Biochemist: The target is a bacterial YcfA family protein: MKVRAVIKRLEADGWYLARTKGSHRQFKHSEKSGTVTVSGKLSVDVPIGTLKSIWRQAQIEPIESEEEET

The starting nanobody, numbered sequentially along its chain, is: QVQLVESGGGLVQAGGSLRLSCAASGFTISGTTGYWYRQAPGKEREWVAAIFRIGDSTRYADSVKGRFTISRDNAKNTVYLQMNSLKPEDTAVYYCNVNDLDTPDDYPQYWGQGTQVTVSA

The two are predicted to dock like this:
């Protein structure tokens, strides 16, 4: 899953881009606590371990195929 | 060439209203997420409002909820921020940012010079 797709899924759940520092994008949510950081170029694939961490922090259920392919 | 131009700022008394505009050129804002941020003197830039690419759903910082409204006019390629019931603590330079994730560029971070909003007591 590419960085751009991760960001689109965060936005669909209501995560807004609160701050950018270099390639580090800090997302926050009006109803969920915590900060989700997404780094890297938009066209780069996110490693599966990093992707799972992002979904855990965002409180978003992973796509079933992403979990089974590992 | 991609450009964002903020306008509509000014001096206003507390309780007053202003409408900020963010006009885009060189790209289309339909399908993008629009943001407003502000920066007061001596403070870090803070998020104010977002209008998301999907469904035009909106989110606001707690400090502005119920007073500010973000909107988008795709025909005019412009994002707006309607600010009502302004307070002295809203005094800042307001910046707009539009996030286009479908570009080949990895960081389409366009910031204008901002527009000054000053709210007097």
């Amino acid at each position: 899953m590419k960085v751009r797709a991760v960001i689109k899924r965060l936005e669909a759940d209501g995560w807004y881009l609160a701050r950018t520092k270099g390639s580090h994008r800090q997302f926050k949510h009006s109803e969920k606590s915590g900060t989700v950081t997404v780094s890297g170029k938009l066209s780069v694939d996110v490693p599966i371990g990093t992707l799972k961490s992002i979904w855990r922090q965002a409180q978003i259920e992973p796509i079933e195929s992403e979990e089974e392919e590992t | 060439q991609v450009q964002l131009v903020e306008s509509g700022g000014g001096l206003v008394q507390a309780g007053g209203s202003l409408r900020l505009s963010c006009a885009a050129s060189g790209f289309t804002i339909s399908g993008t997420t629009g943001y407003w941020y502000r920066q007061a003197p001596g403070k870090e830039r803070e998020w104010v409002a977002a209008i998301f690419r999907i469904g035009d759903s909106t989110r606001y910082a707690d400090s502005v909820k119920g007073r500010f409204t973000i909107s988008r006019d795709n025909a005019k390629n412009t994002v707006y921020l309607q600010m009502n019931s302004l307070k002295p603590e809203d005094t800042a330079v307001y910046y707009c940012n539009v996030n286009d994730l479908d570009t080949p560029d990895d960081y389409p971070q366009y910031w204008g010079q901002g527009t000054q909003v000053t709210v007097s007591a």

Structural biologist: Every structure and effect on binding here is a model's prediction, not a measurement.

Biochemist: What do R53K and L101P do to the nanobody?

Structural biologist: The variant ranks worse. In CDR2, R53 forms a salt bridge with target E11, whereas lysine sits near the like-charged target K8. In CDR3, proline keeps L101's backbone hydrogen bond to target R4 but loses nonpolar contact with target I7 and L42. Either change could be responsible.

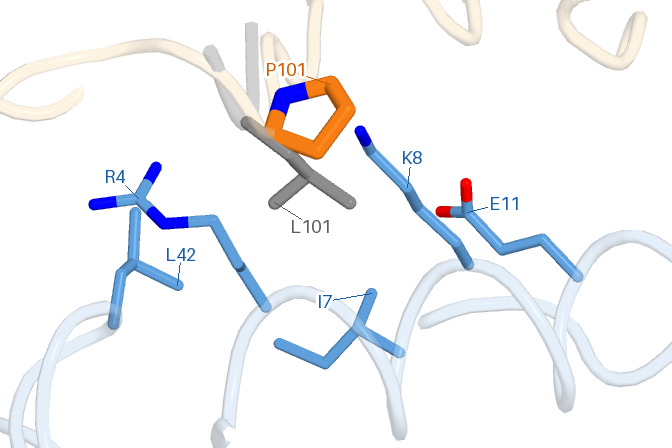
L101P near target R4, I7, K8 and L42, with the old side chain gray, the new one orange and target residues blue. These views use one predicted model apiece and draw its polar contacts as dashes; a bond that most other predictions lack is treated as absent in the text.

Biochemist: What about Y35F with D105S?

Structural biologist: Binding is computed to be far less favorable, with no reliable pose. Y35, in CDR1, lies against target Y16 and L17 and hydrogen-bonds to the L17 backbone. Since D105 only grazes target L42, the missing tyrosine hydroxyl is the likelier cause.

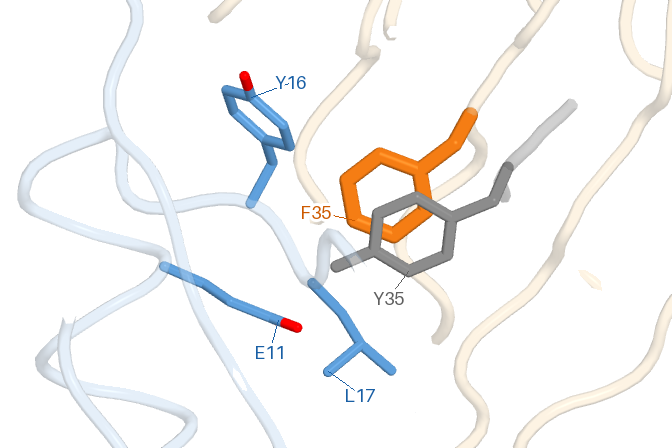
Y35F beside target E11, Y16 and L17.

Biochemist: And F52H, N99R, D102E and D106W?

Structural biologist: That ranks far worse, and the model cannot place it confidently. F52 normally covers target E11, G14, W15 and Y16, while D106 hydrogen-bonds to target R25 and S43. A more polar ring at 52 or a bulky one at 106 might disrupt those fits.

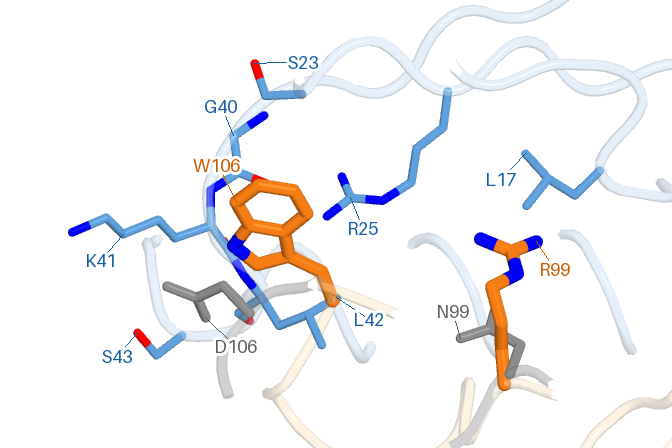
D106W and N99R overlaid on the earlier pose, with target L17, R25, K41 and S43.

Biochemist: How do L101D and D106E fare?

Structural biologist: A weaker binder is expected. D101 gains salt bridges to target R4 and K8, but leucine's nonpolar contacts go, as does the bridge from binder D102 to K8. The longer E106 finds no stable partner. The new charge pairs apparently fail to repay these losses.

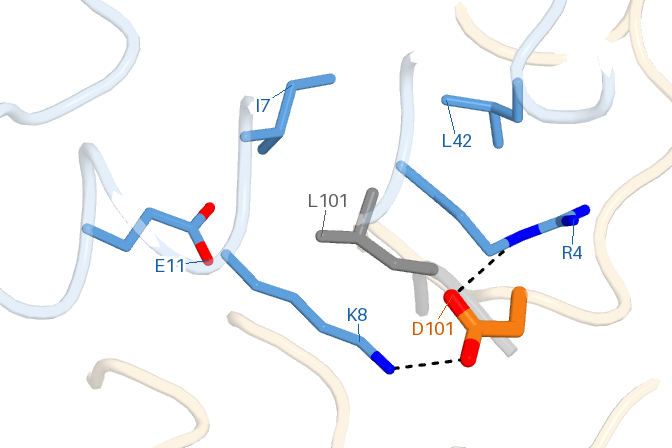
L101D among target R4, I7, K8 and L42.

Biochemist: What happens with Y107V and P108D?

Structural biologist: This variant ranks better and becomes the template, the design that further changes build on. Both original CDR3 residues only brush the target. V107 makes no lasting contact here, but D108 pairs with the positive target R25 and rests against target L42, plausibly explaining the gain.

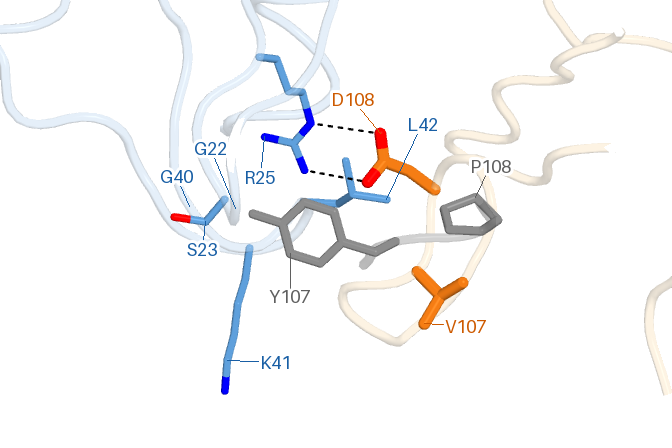
Y107V and P108D near target R25, K41 and L42.

Biochemist: How about Y35F, F52G, R53S and L101R?

Structural biologist: By the model, it is far less likely to bind, and no dependable pose emerges. It removes Y35's hydroxyl, F52's ring and R53's charge, and brings a positive side chain toward target R4 and K8. Any of these could hurt.

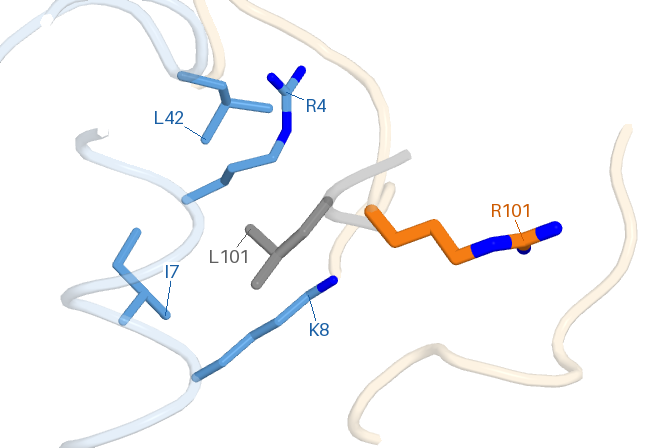
L101R overlaid on the earlier pose, with target R4, I7, K8 and L42.

Biochemist: And Y35P with L101I?

Structural biologist: The pair ranks far worse, leaving the pose uncertain. Isoleucine keeps leucine's nonpolar character. Proline, however, gives up the ring and hydroxyl that meet target Y16 and L17 and may distort the nanobody's strand, making it the stronger suspect.

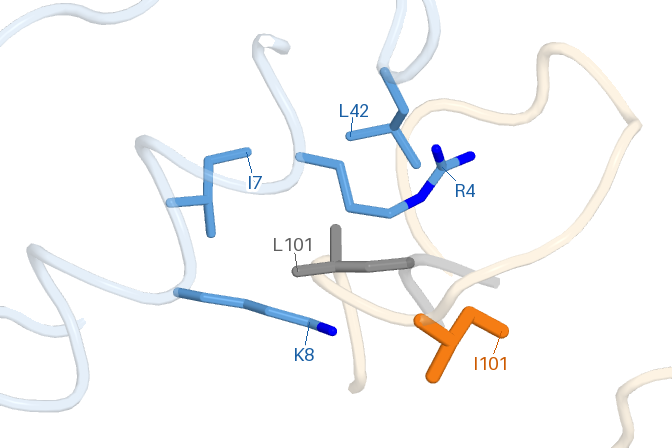
L101I beside target R4, I7, K8 and L42.

Biochemist: What comes of Y35F, I54M, R59G and L101W?

Structural biologist: Predicted binding is far weaker, without a trustworthy pose. I54 and R59 hardly reach the target, so suspicion falls on the lost hydroxyl at 35 and on tryptophan crowding leucine's place against target I7, K8 and L42.

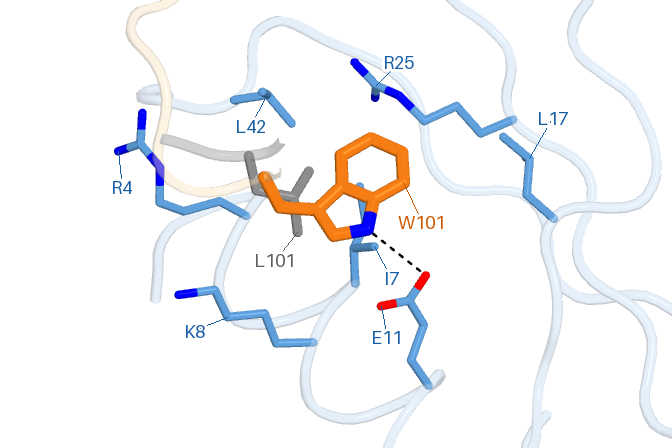
L101W with target R4, I7, K8 and L42.

Biochemist: And R53S with L101I?

Structural biologist: It ranks worse, though it stays docked. I101 preserves leucine's contacts, but serine cannot form the salt bridge to target E11. That loss probably matters, despite added hydrogen bonds from binder N99 to E11 and binder D106 to target S43.

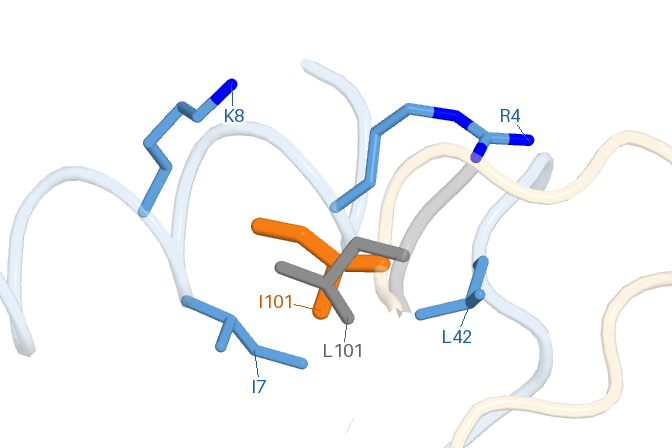
L101I against target R4, I7, K8 and L42.

Biochemist: What do A50T, L101A, D102A and D106R give?

Structural biologist: They are computed to be strongly unfavorable. T50 gains contact with target Y16, but A101 falls short of target I7 and L42, A102 loses the bridge to target K8, and R106 leaves target K41, perhaps repelled. The loosened CDR3 seems to outweigh any gains.

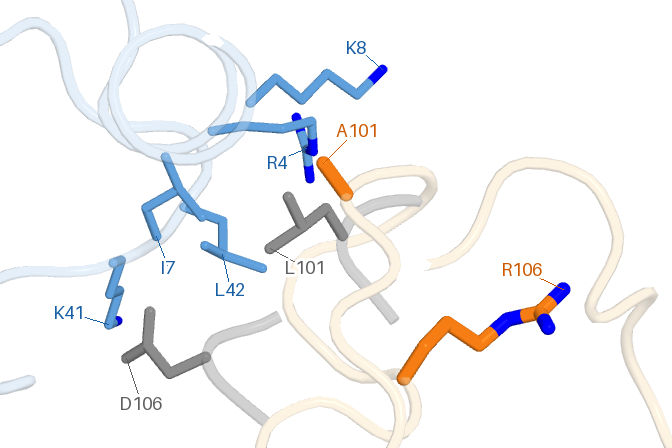
L101A and D106R near target R4, I7, K8, K41 and L42.

Biochemist: How about G55N, D100Q, D102R and D108G?

Structural biologist: A stronger binder is expected, and this becomes the template. The salt bridges to target K8 and R25 both go. R102 instead lies against target R4, despite their like charges, and hydrogen-bonds to the backbone of target T70. Binder I54 now meets target A12, and the backbone of binder D105 bonds to target K41, while N55 and Q100 add little directly. Glycine may let CDR3 settle differently, but no single change can be credited.

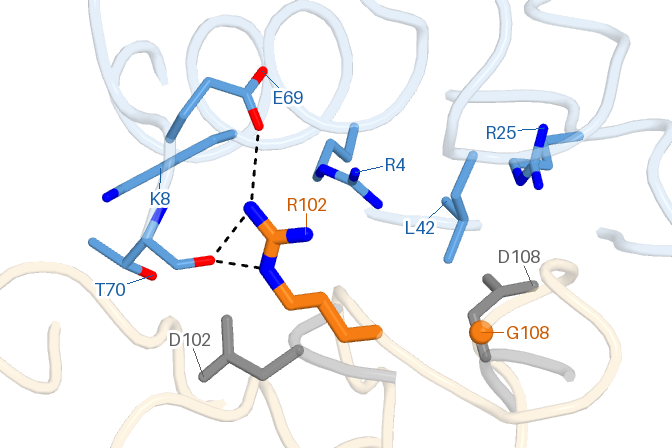
D102R and D108G with target R4, K8, R25 and T70.

Biochemist: What about T33Q, Y35W, A50I and R102K?

Structural biologist: The variant ranks far worse and has no convincing pose. T33 hydrogen-bonds to target E11, while Y35 and A50 sit by target Y16. Enlarging them together may overfill that part of the interface.

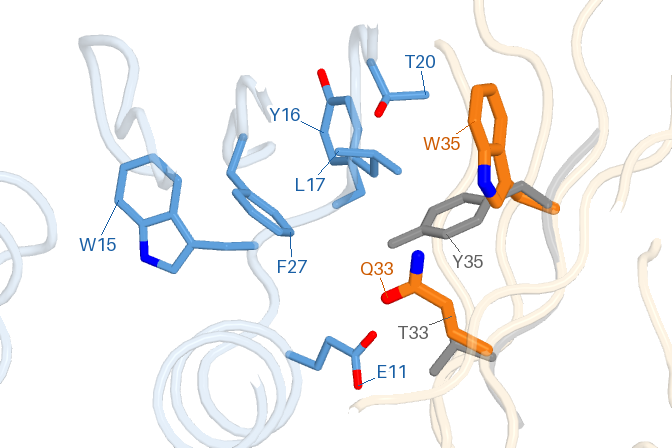
Y35W and T33Q overlaid on the earlier pose, with target E11, W15, Y16 and L17.

Biochemist: And Y35V, N99R, L101Y and D105W?

Structural biologist: The model finds binding far less likely and settles on no pose. Valine cannot reproduce Y35's hydrogen bond to target L17, and the other changes add bulk to CDR3 where it approaches the target.

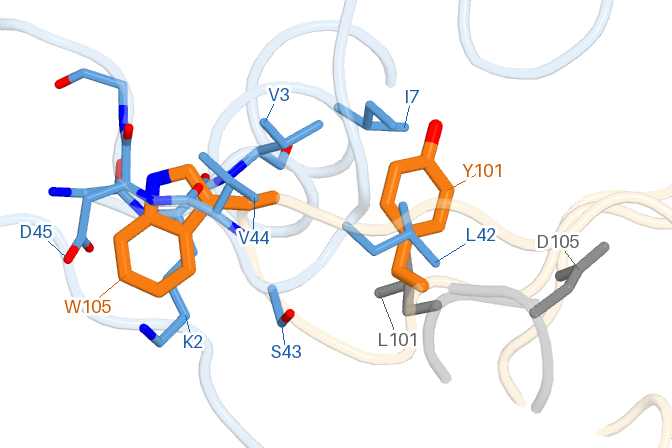
L101Y and D105W overlaid on the earlier pose, with target I7, L42 and S43.

Biochemist: How do F52G, L101R, R102Y and T103S turn out?

Structural biologist: They rank far worse, with the placement unresolved. Glycine removes the ring lying over target W15 and Y16, and arginine at 101 would face target R4 and K8. Lost packing and repulsion are both plausible causes.

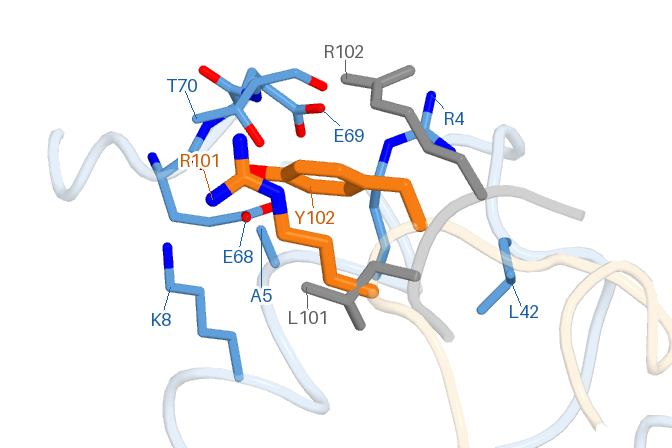
L101R and R102Y overlaid on the earlier pose, with target R4, K8 and T70.

Biochemist: What happens with Y35N and G108A?

Structural biologist: The combination is computed to be unfavorable, although a pose survives. The shorter N35 only skims target Y16 and loses target L17, while A108 has no stable contact. Binder L101 also loses its hydrogen bond to target R4, and binder W47 and K65 pick up target S30 and E31, suggesting that the nanobody shifts.

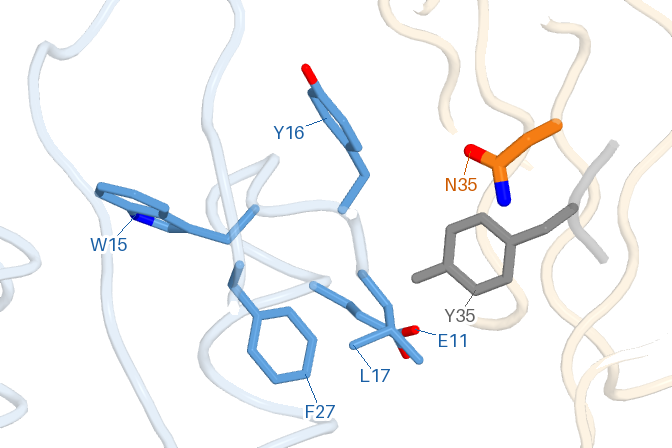
Y35N beside target E11, Y16 and L17.

Biochemist: And T33S, N55G, R102D and V107Y?

Structural biologist: Expect a much weaker binder. S33 still hydrogen-bonds to target E11 but loses threonine's packing. D102 regains target K8 while giving up target R4 and T70. In the template, V107 nestles against target G22 and K41, its backbone bonded to target R25. Tyrosine loses that bond, and the one from binder D105 to K41 also goes, so the loop probably fits less well.

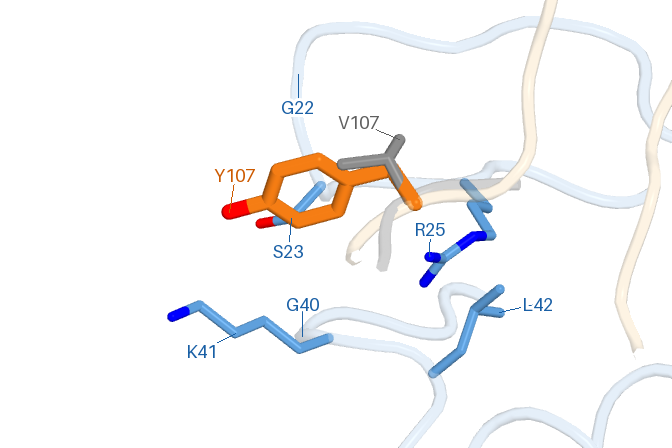
V107Y near target G22, S23, R25 and K41.

Biochemist: What about Y35H, F52Y, R53K and I54V?

Structural biologist: It ranks far worse, and the docking is unreliable. These changes look mild, but all alter residues that contact the target between E11 and L17. Small mismatches there may add up.

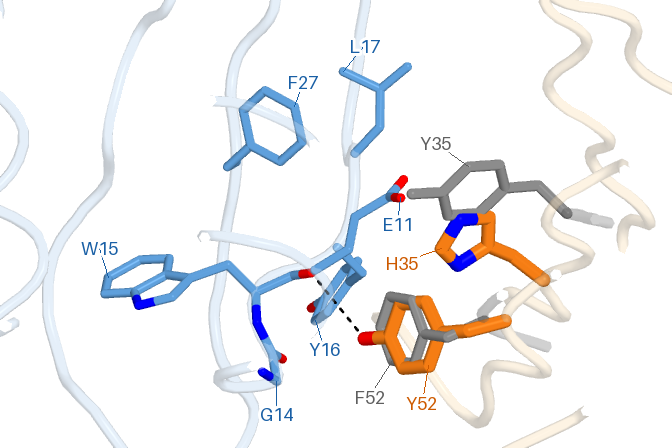
F52Y and Y35H with target E11, G14, W15, Y16 and L17.

Biochemist: And A50P, N99R, R102D and D106W?

Structural biologist: By the model, binding is much less likely, with no credible pose. In the template, D106 fits against target K41, L42 and S43, hydrogen-bonding to L42 and S43. Tryptophan may be too large there, though proline could also disturb CDR2.

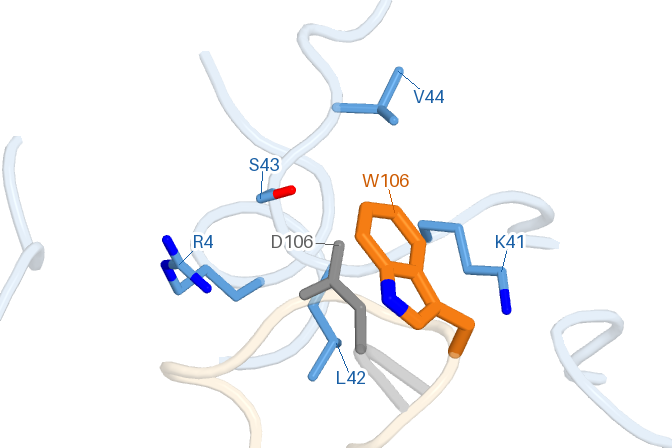
D106W overlaid on the earlier pose, with target K41, L42 and S43.

Biochemist: Which design comes out best?

Structural biologist: The template carrying G55N, D100Q, D102R, Y107V and P108G ranks far better than the start and has a confidently predicted interface: QVQLVESGGGLVQAGGSLRLSCAASGFTISGTTGYWYRQAPGKEREWVAAIFRINDSTRYADSVKGRFTISRDNAKNTVYLQMNSLKPEDTAVYYCNVNQLRTPDDVGQYWGQGTQVTVSA

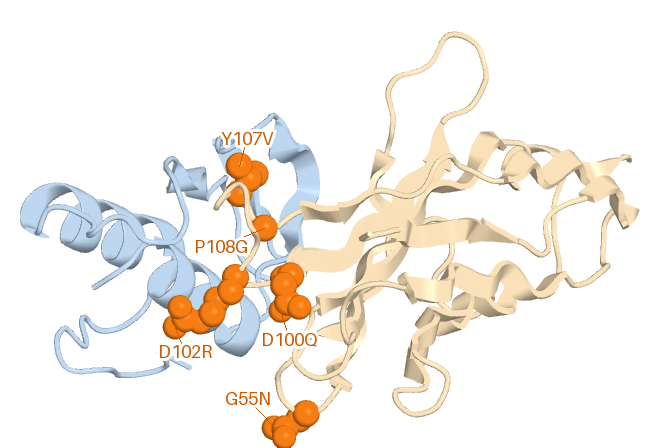
The final complex, with the target pale blue, the binder pale orange and side chains that differ from the start as orange spheres.

Biochemist: So what does this target want from a binder?

Structural biologist: The predictions favor aromatic side chains around target Y16, supplied by binder Y35, W47 and F52, with Y35 and Y37 hydrogen-bonding to the backbone of target L17. Every variant replacing Y35 ranks lower. Target E11 is well served by threonine at 33 and arginine at 53.

In CDR3, they favor leucine at 101 against target R4 and K8, and a compact aspartate at 106 beside target K41, L42 and S43. The best design also has arginine at 102, valine at 107 and glycine at 108, with packing and backbone hydrogen bonds replacing some salt bridges.

They argue against losing Y35's hydroxyl, F52's ring or R53's salt bridge, against charge or extra bulk at 101, and against larger residues at 106. Since the changes always come in groups, these preferences remain inferences.